# Mutating a minibinder against a putative quinol monooxygenase

A tryptophan on a strand near the target's C terminus is the landmark of this site, which extends across neighboring strands and onto helices rich in charged residues. The target is a putative quinol monooxygenase from Alphaproteobacteria, and the binder is an 87-residue miniprotein that meets it with helices 2 and 3. All structures and effects on binding here are a model's plausible guesses, not measurements.

Target sequence: MMTSDGTQVVHTAHLTCTNDSLVAFRDRLLRHATISQQNEPGCLCFRVHQDVEVKTRFFLLEIYADDAALTAHRESEHYLAFRRDTADQVADRKWWFWTAKN

Starting design: SREEEALQKLIELLAEVREKAERYDIPERTRRLVLQWLDAAERTVARMQAGNIDEERIGMYYIVARSTLNQLMLLAGRRRSARAARR

Computed backbone of the complex, before any changes:
Amino acid sequence: MMTSDGTQVVHTAHLTCTNDSLVAFRDRLLRHATISQQNEPGCLCFRVHQDVEVKTRFFLLEIYADDAALTAHRESEHYLAFRRDTADQVADRKWWFWTAKN
Amino acid sequence: SREEEALQKLIELLAEVREKAERYDIPERTRRLVLQWLDAAERTVARMQAGNIDEERIGMYYIVARSTLNQLMLLAGRRRSARAARR
């Protein structure tokens, strides 16, 4: 069983959608998380969180087995389709990589 | 053709993202992961050049490349501001 170490890619993102697209974006994002976990053996975690006050703001926690697994995610048809489908719905996108310490 | 022009624009944007990823003061793992994605994107471009150009896919890669460039600029700006504040 894989444990957290320095080879896993921990990726977080803050996505803010437009007000007009909230329900559509949330549902599409949740479907994307499901598709990623079901179709990518290297996608170990894809959790979606919504801000308790600013409902258009979402926090994503993604964990990939290694650098190649992240690249496979970003090359996948479902990832590219997600980016295309939500391009006009996302007002802001910021992301970071982290090192797991446990 | 319009497809060839779109592909050329994507090629130029990927080159800009790569130059910024190599030159900017950003975390090393972030640099490595962005460069790795660029290598994969460039392989896709090469396949299009050798075969059929897919304009819809060009657009999808362009969206990702533009957002990557924006994030690289944001990361580099924040690190520059943090250093200036310490001085």
């Amino acid at each position: 069983m894989m444990t957290s170490d320095g080879t896993q890619v921990v990726h977080t993102a803050h996505l803010t959608c437009t007000n007009d697209s909230l329900v559509a974006f949330r549902d599409r994002l949740l479907r994307h998380a499901t598709i990623s976990q079901q179709n990518e053996p290297g996608c170990l975690c894809f959790r979606v969180h919504q801000d308790v006050e600013v409902k258009t703001r979402f926090f994503l926690l993604e964990i990939y087995a290694d650098d190649a697994a992240l690249t496979a995610h970003r090359e996948s048809e479902h990832y590219l389709a997600f980016r295309r489908d939500t391009a006009d719905q996302v007002a802001d996108r910021k992301w970071w990589f982290w090192t797991a310490k446990n | 053709s319009r497809e060839e022009e779109a592909l050329q624009k994507l090629i130029e944007l990927l080159a800009e993202v790569r130059e910024k990823a190599e030159r900017y003061d950003i975390p090393e793992r972030t640099r490595r992961l962005v460069l790795q994605w660029l290598d994969a994107a460039e392989r896709t471009v090469a396949r299009m050049q050798a075969g059929n150009i897919d304009e819809e896919r060009i657009g999808m890669y362009y969206i990702v490349a533009r957002s990557t460039l924006n994030q690289l600029m944001l990361l580099a700006g924040r690190r520059r501001s943090a250093r200036a504040a310490r001085r």

## 1. L33Y

According to the prediction, L33Y makes the binder far worse at holding the target than the starting design. Leu33, on binder helix 2, nestles among target Val9, Asp67, Leu70 and Phe97. With tyrosine there, no reliable bound arrangement emerges, perhaps because this largely nonpolar pocket cannot fit the ring and its hydroxyl. Leucine stays.

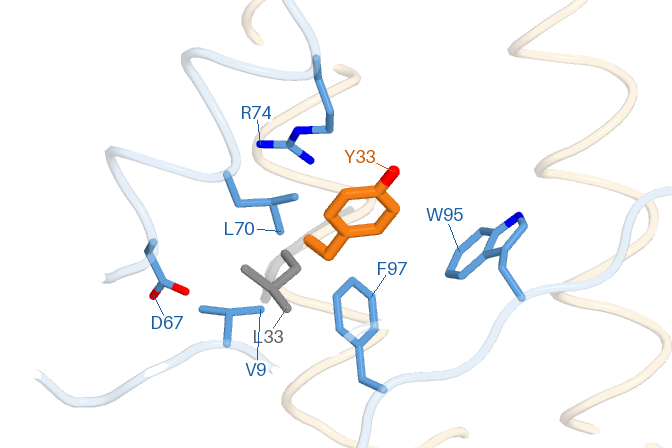
L33Y is shown with the old side chain in gray, the new one in orange, and target residues including Val9, Leu70 and Phe97 in blue. Each close-up shows one of several predicted models, with close polar atoms joined by dashes; some don't hold up in repeat predictions, and the text doesn't count them.

## 2. T30M

In the model, T30M seems strongly unfavorable to binding when placed in the starting design. Threonine and methionine at this helix 2 position both lie against target Trp95 and Phe97, but binder Gln71 loses touch with target Lys94. The longer side chain may nudge the binder off the strand. The mutation is dropped.

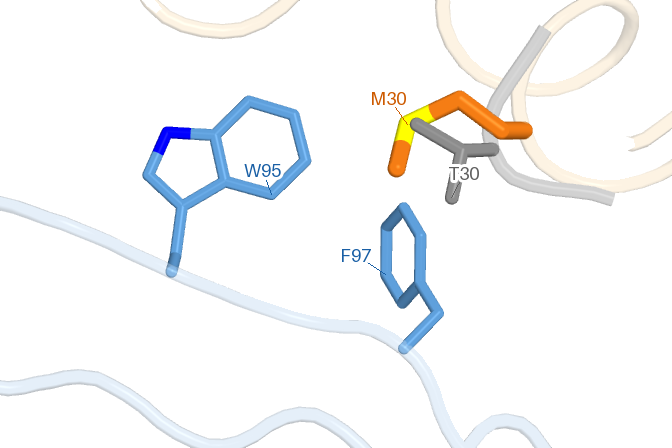
T30M appears beside target Trp95 and Phe97.

## 3. Q36T/E56G/Q71D

The computed binding outlook for Q36T/E56G/Q71D is likely negative relative to the starting design. On binder helix 2, Thr36 merely touches target Thr71, whereas glutamine hydrogen-bonds to it and to the target's Asp67 backbone. On helix 3, Gly56 gives up a salt bridge to target Arg84. Binder Asp71 pairs with target Arg93 and still engages Trp95, but loses Lys94 and the Trp95 backbone bond. The cost cannot be assigned to one mutation, and none is kept.

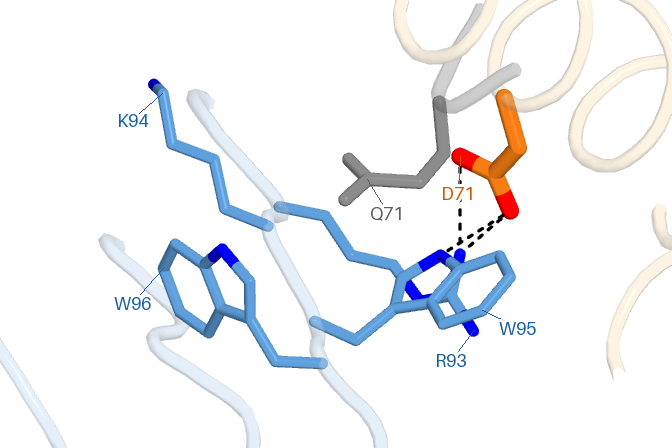
Q71D is shown with target Arg93, Lys94, Trp95 and Trp96.

## 4. M60E

The M60E variant is predicted to bind the target better than the starting design. Met60, on binder helix 3, rests against target Leu80 and Arg84. Glutamate preserves that packing and adds a salt bridge to Arg84, a plausible source of the gain. Nearby, binder Glu56, Arg57 and Ile63 pick up packing against target Arg84, Leu80 and Arg83, respectively. This becomes the best design so far.

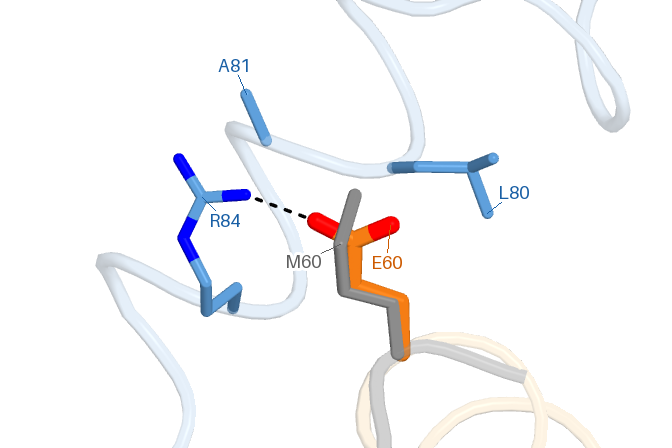
M60E is drawn with target Leu80, Ala81 and Arg84.

## 5. T44R

With T44R, the binder likely ranks alongside the best design so far in predicted binding. Neither side chain at this helix 2 position makes lasting contact with the target, so the added charge apparently finds no partner. Threonine stays.

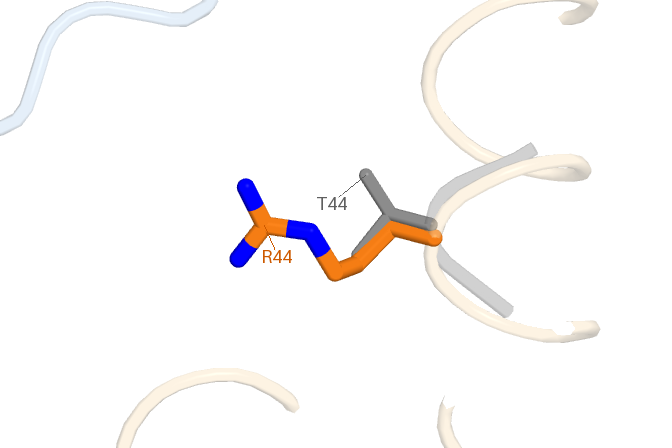
T44R is shown with no target residue near enough to draw.

## 6. E60R/Y61R/R78G

The entry for E60R/Y61R/R78G, all on helix 3, is a strongly unfavorable predicted effect on binding. Binder Arg60 and Arg61 still touch target Leu80 and form salt bridges with target Glu77 and Glu75, respectively, but position 60 loses its bridge to Arg84. Binder Gly78 gives up only a glancing contact with target Trp96. Reversing the charge beside Arg84 is a reasonable suspect, though it is not isolated here. The set is discarded.

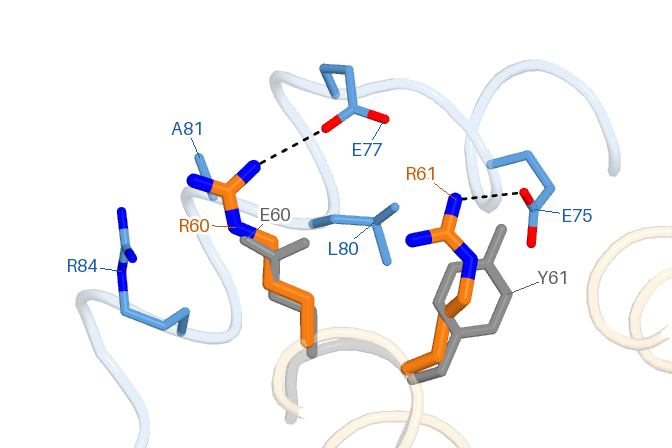
E60R and Y61R appear with target Glu75, Glu77, Leu80 and Arg84.

## 7. T30I/L33V/E60Q

The prediction has T30I/L33V/E60Q making the binder much worse at holding the target. Binder Ile30 keeps threonine's contacts with target Trp95 and Phe97. Binder Val33 no longer reaches target Val9 or Asp67, and Gln60 retains its packing but lacks the salt bridge to target Arg84. A looser pocket and a missing charge may both contribute. None of these is carried forward.

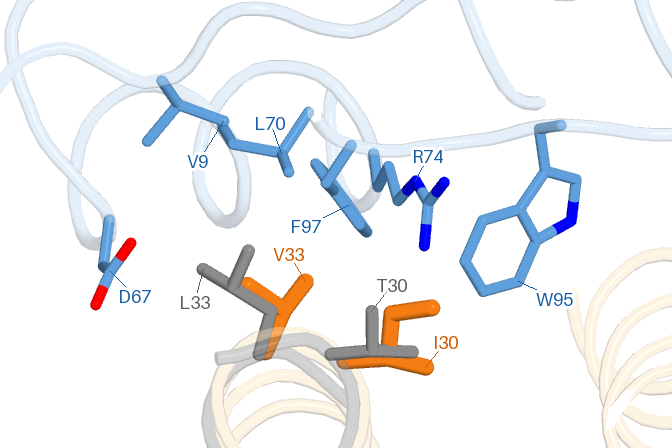
L33V and T30I are shown with target residues including Val9, Leu70, Trp95 and Phe97.

## 8. R32P/E60Q/L75V

Placed in the best design so far, R32P/E60Q/L75V seems highly unfavorable to modelled binding. Beforehand, binder Arg32 pairs with target Asp67, Glu60 pairs with target Arg84, and Leu75 grazes target Trp96. The variant cannot be placed on the target with confidence, so its contacts are unknown. Proline may distort helix 2, compounding the loss of charged partners. The variant is set aside.

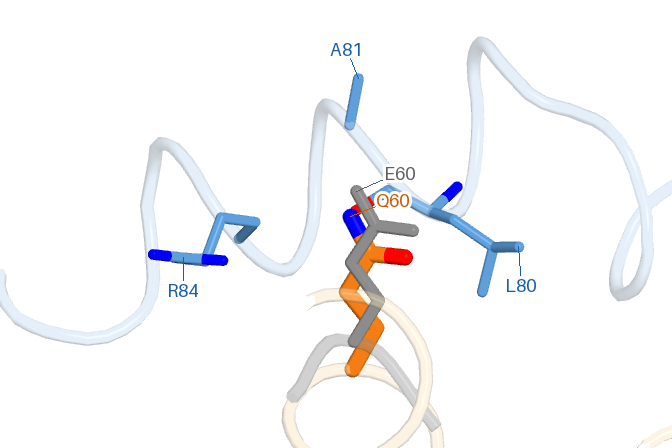
E60Q is drawn beside target Leu80, Ala81 and Arg84.

## 9. Q71K

For Q71K, the predicted binding outlook is sharply negative. Gln71, on binder helix 3, lies along target Lys94 and Trp95 and hydrogen-bonds to the Trp95 backbone. The lysine variant yields no trustworthy complex. Losing the amide while bringing positive charge near target Arg93 and Lys94 could explain this. Glutamine stays.

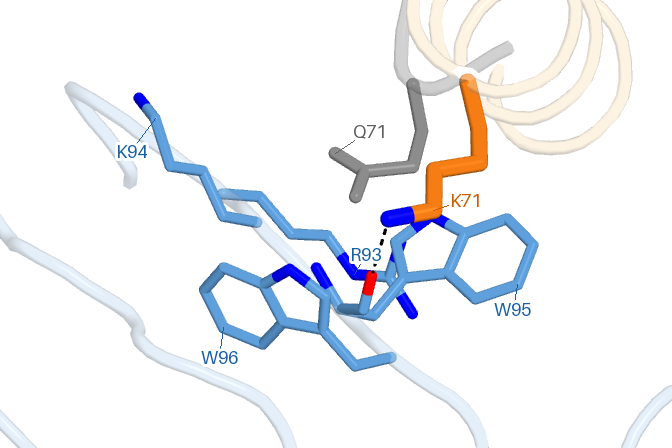
Q71K appears with target Arg93, Lys94, Trp95 and Trp96.

## 10. L33V

The L33V variant probably binds worse, as computed, than the best design so far. Valine still touches target Leu70 and Phe97 but falls short of Val9 and Asp67, and binder Gln36 loses its hydrogen bonds to the target. The smaller side chain likely underfills the pocket. The drop is milder than in variant 7, suggesting that the other mutations there add to the damage. Leucine is retained.

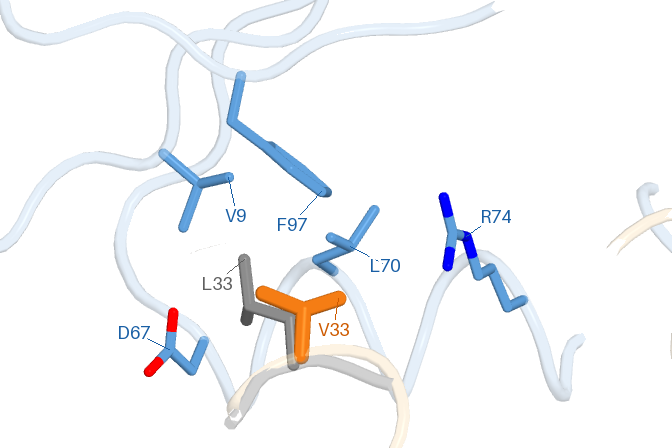
L33V is shown among target Val9, Asp67, Leu70, Arg74 and Phe97.

## 11. Q36N/E60Q/Q71M

With Q36N/E60Q/Q71M, the binder is expected to rank far below the best design so far. No dependable complex is available to inspect. By inference, binder Asn36 may be too short for glutamine's bonds to target Asp67 and Thr71, Gln60 cannot form a salt bridge with target Arg84, and Met71 has no amide for the target's Trp95 backbone. Their separate costs are unresolved, and none is adopted.

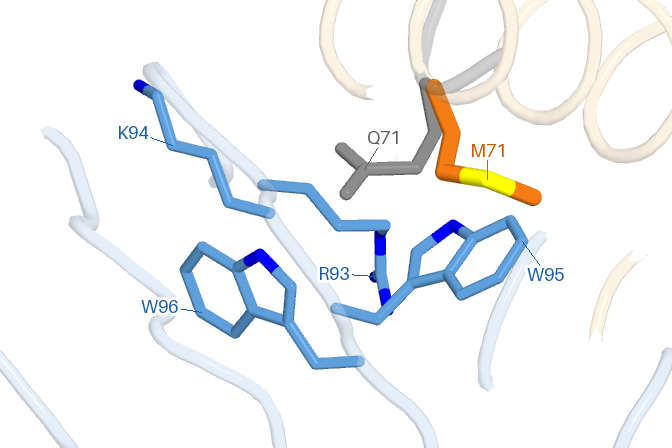
Q71M, with the variant laid onto the earlier design's pose, is shown near target Arg93, Lys94, Trp95 and Trp96.

## 12. Q36L

According to the model, Q36L makes the binder better at holding the target. Leucine at this helix 2 position stays against target Asp67 but gives up glutamine's hydrogen bonds to that residue's backbone and to target Thr71. The contacts do not explain the gain, although leucine's strong preference for helices may help. Q36L joins M60E in the best design so far.

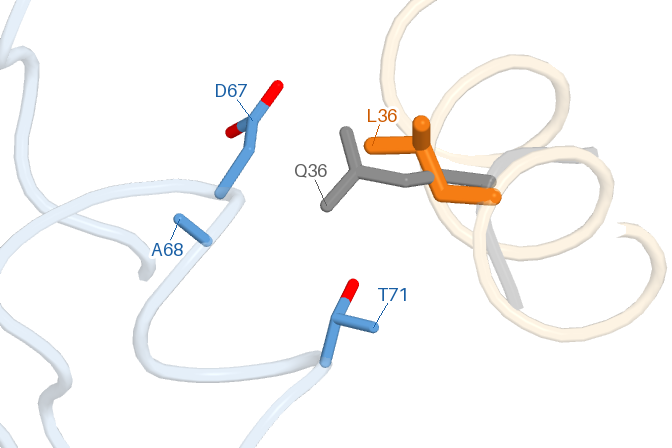
Q36L is drawn with target Asp67, Ala68 and Thr71.

## 13. A40R

Added to the best design so far, A40R seems inconsequential for predicted binding. Ala40, on binder helix 2, touches target Glu75. Arginine adds a salt bridge there and reaches target Thr71, while binder Arg32 gains a bridge to target Asp5. The cost of ordering and desolvating long charged side chains may cancel the benefit. Alanine stays.

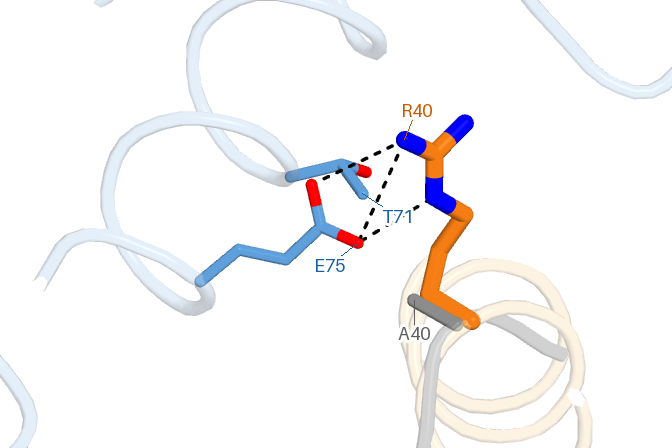
A40R appears beside target Thr71 and Glu75.

## 14. E56M

The modelled binding outlook for E56M is likely neutral. Methionine on binder helix 3 keeps glutamate's packing against target Arg84 but loses the salt bridge. That bridge may be dispensable because binder Glu60 already pairs with the same arginine. The mutation is not kept.

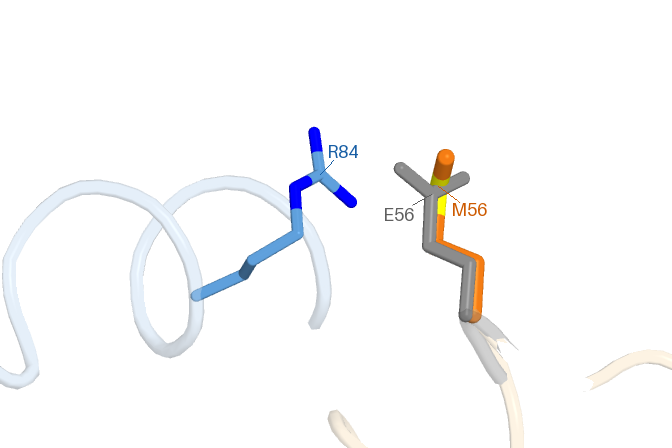
E56M is shown next to target Arg84.

## 15. L33D

The L33D variant is predicted to bind far worse than the best design so far. Leucine's fit among target Val9, Asp67, Leu70 and Phe97 is replaced by no convincing binding mode at all. Aspartate would presumably bury a charge among nonpolar groups, close to the like charge of target Asp67. Leucine remains.

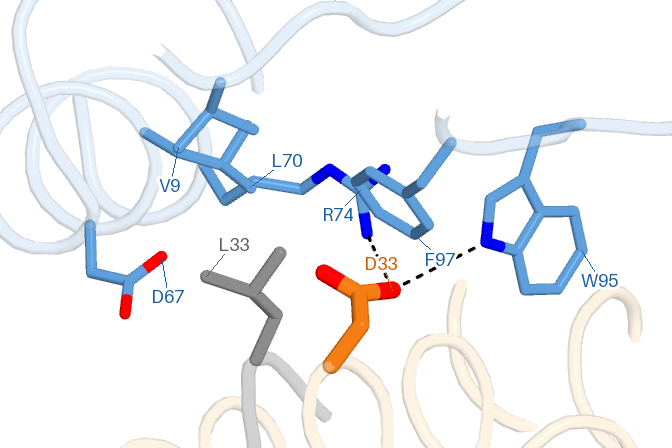
L33D is drawn with target residues including Val9, Asp67, Leu70 and Phe97.

## 16. E28P/E56R/S67D

With E28P/E56R/S67D, the binder likely ranks above the best design so far in computed binding. On helix 3, binder Ser67 hydrogen-bonds to target Arg83. Its aspartate replacement forms salt bridges with target Arg83 and Arg93 and a hydrogen bond with Trp95. Binder Arg56 switches its salt bridge to target Glu77, while staying against the similarly charged Arg84. Position 28, on binder helix 2, makes no lasting target contact either way, and binder Thr30 loses touch with target Trp95.

An acid between arginines is an attractive explanation, but no variant isolates it. All three mutations are carried forward.

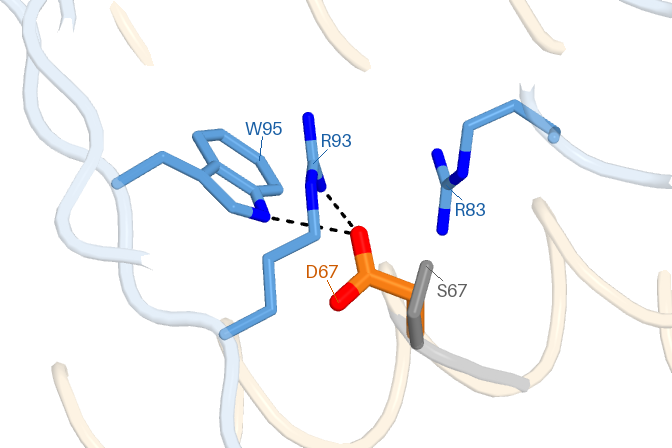
S67D is shown with target Arg83, Arg93 and Trp95.

## 17. R56K

The entry for R56K is a neutral predicted effect on binding. Lysine on binder helix 3 loses arginine's salt bridge to target Glu77 and remains against the positive target Arg84. Together with variant 14, this suggests that salt bridges from this position matter little. Arginine stays.

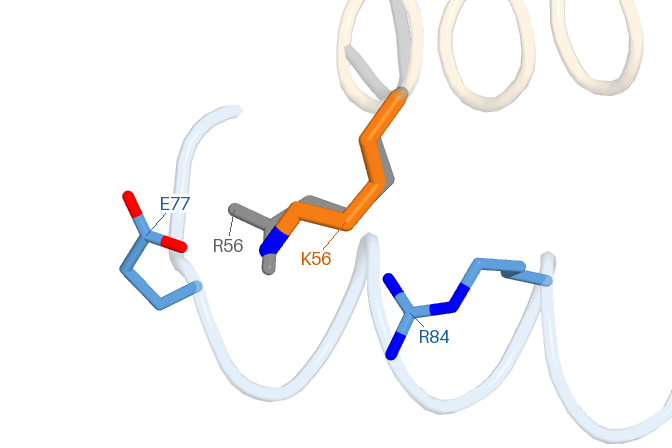
R56K appears with target Glu77 and Arg84.

## The resulting design

The overall best is variant 16, which carries E28P/Q36L/E56R/M60E/S67D. It is predicted to bind far better than the starting design, with a confidently modelled interface.

Final sequence: SREEEALQKLIELLAEVREKAERYDIPPRTRRLVLLWLDAAERTVARMQAGNIDERRIGEYYIVARDTLNQLMLLAGRRRSARAARR

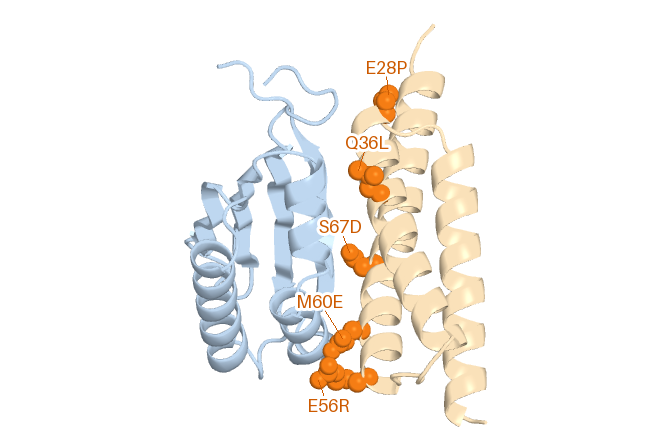
The whole final complex shows the target in pale blue and the binder in pale orange, with side chains that differ from the start as orange spheres.

## What this target wants from a binder

On binder helix 2, the predictions favor leucine at 33, filling the pocket formed by target Val9, Asp67, Leu70 and Phe97. They prefer threonine to methionine at 30, and leucine to glutamine at 36. Binder Arg29 and Arg32 pair with target Asp67, though neither is tested alone.

On helix 3, they favor acids facing the target's arginines: glutamate at 60 for Arg84 and, less certainly, aspartate at 67 for Arg83 and Arg93. Glutamine at 71 supplies an amide for the target's Trp95 backbone. Binder positions 40, 44 and 56 tolerate the single mutations tried, so an extra salt bridge does not guarantee a predicted gain.

The predictions argue against aromatic, smaller or acidic replacements at binder position 33, a long side chain at 30, and lysine at 71. Combined variants also caution against proline at 32 and against removing the negative charge at 60.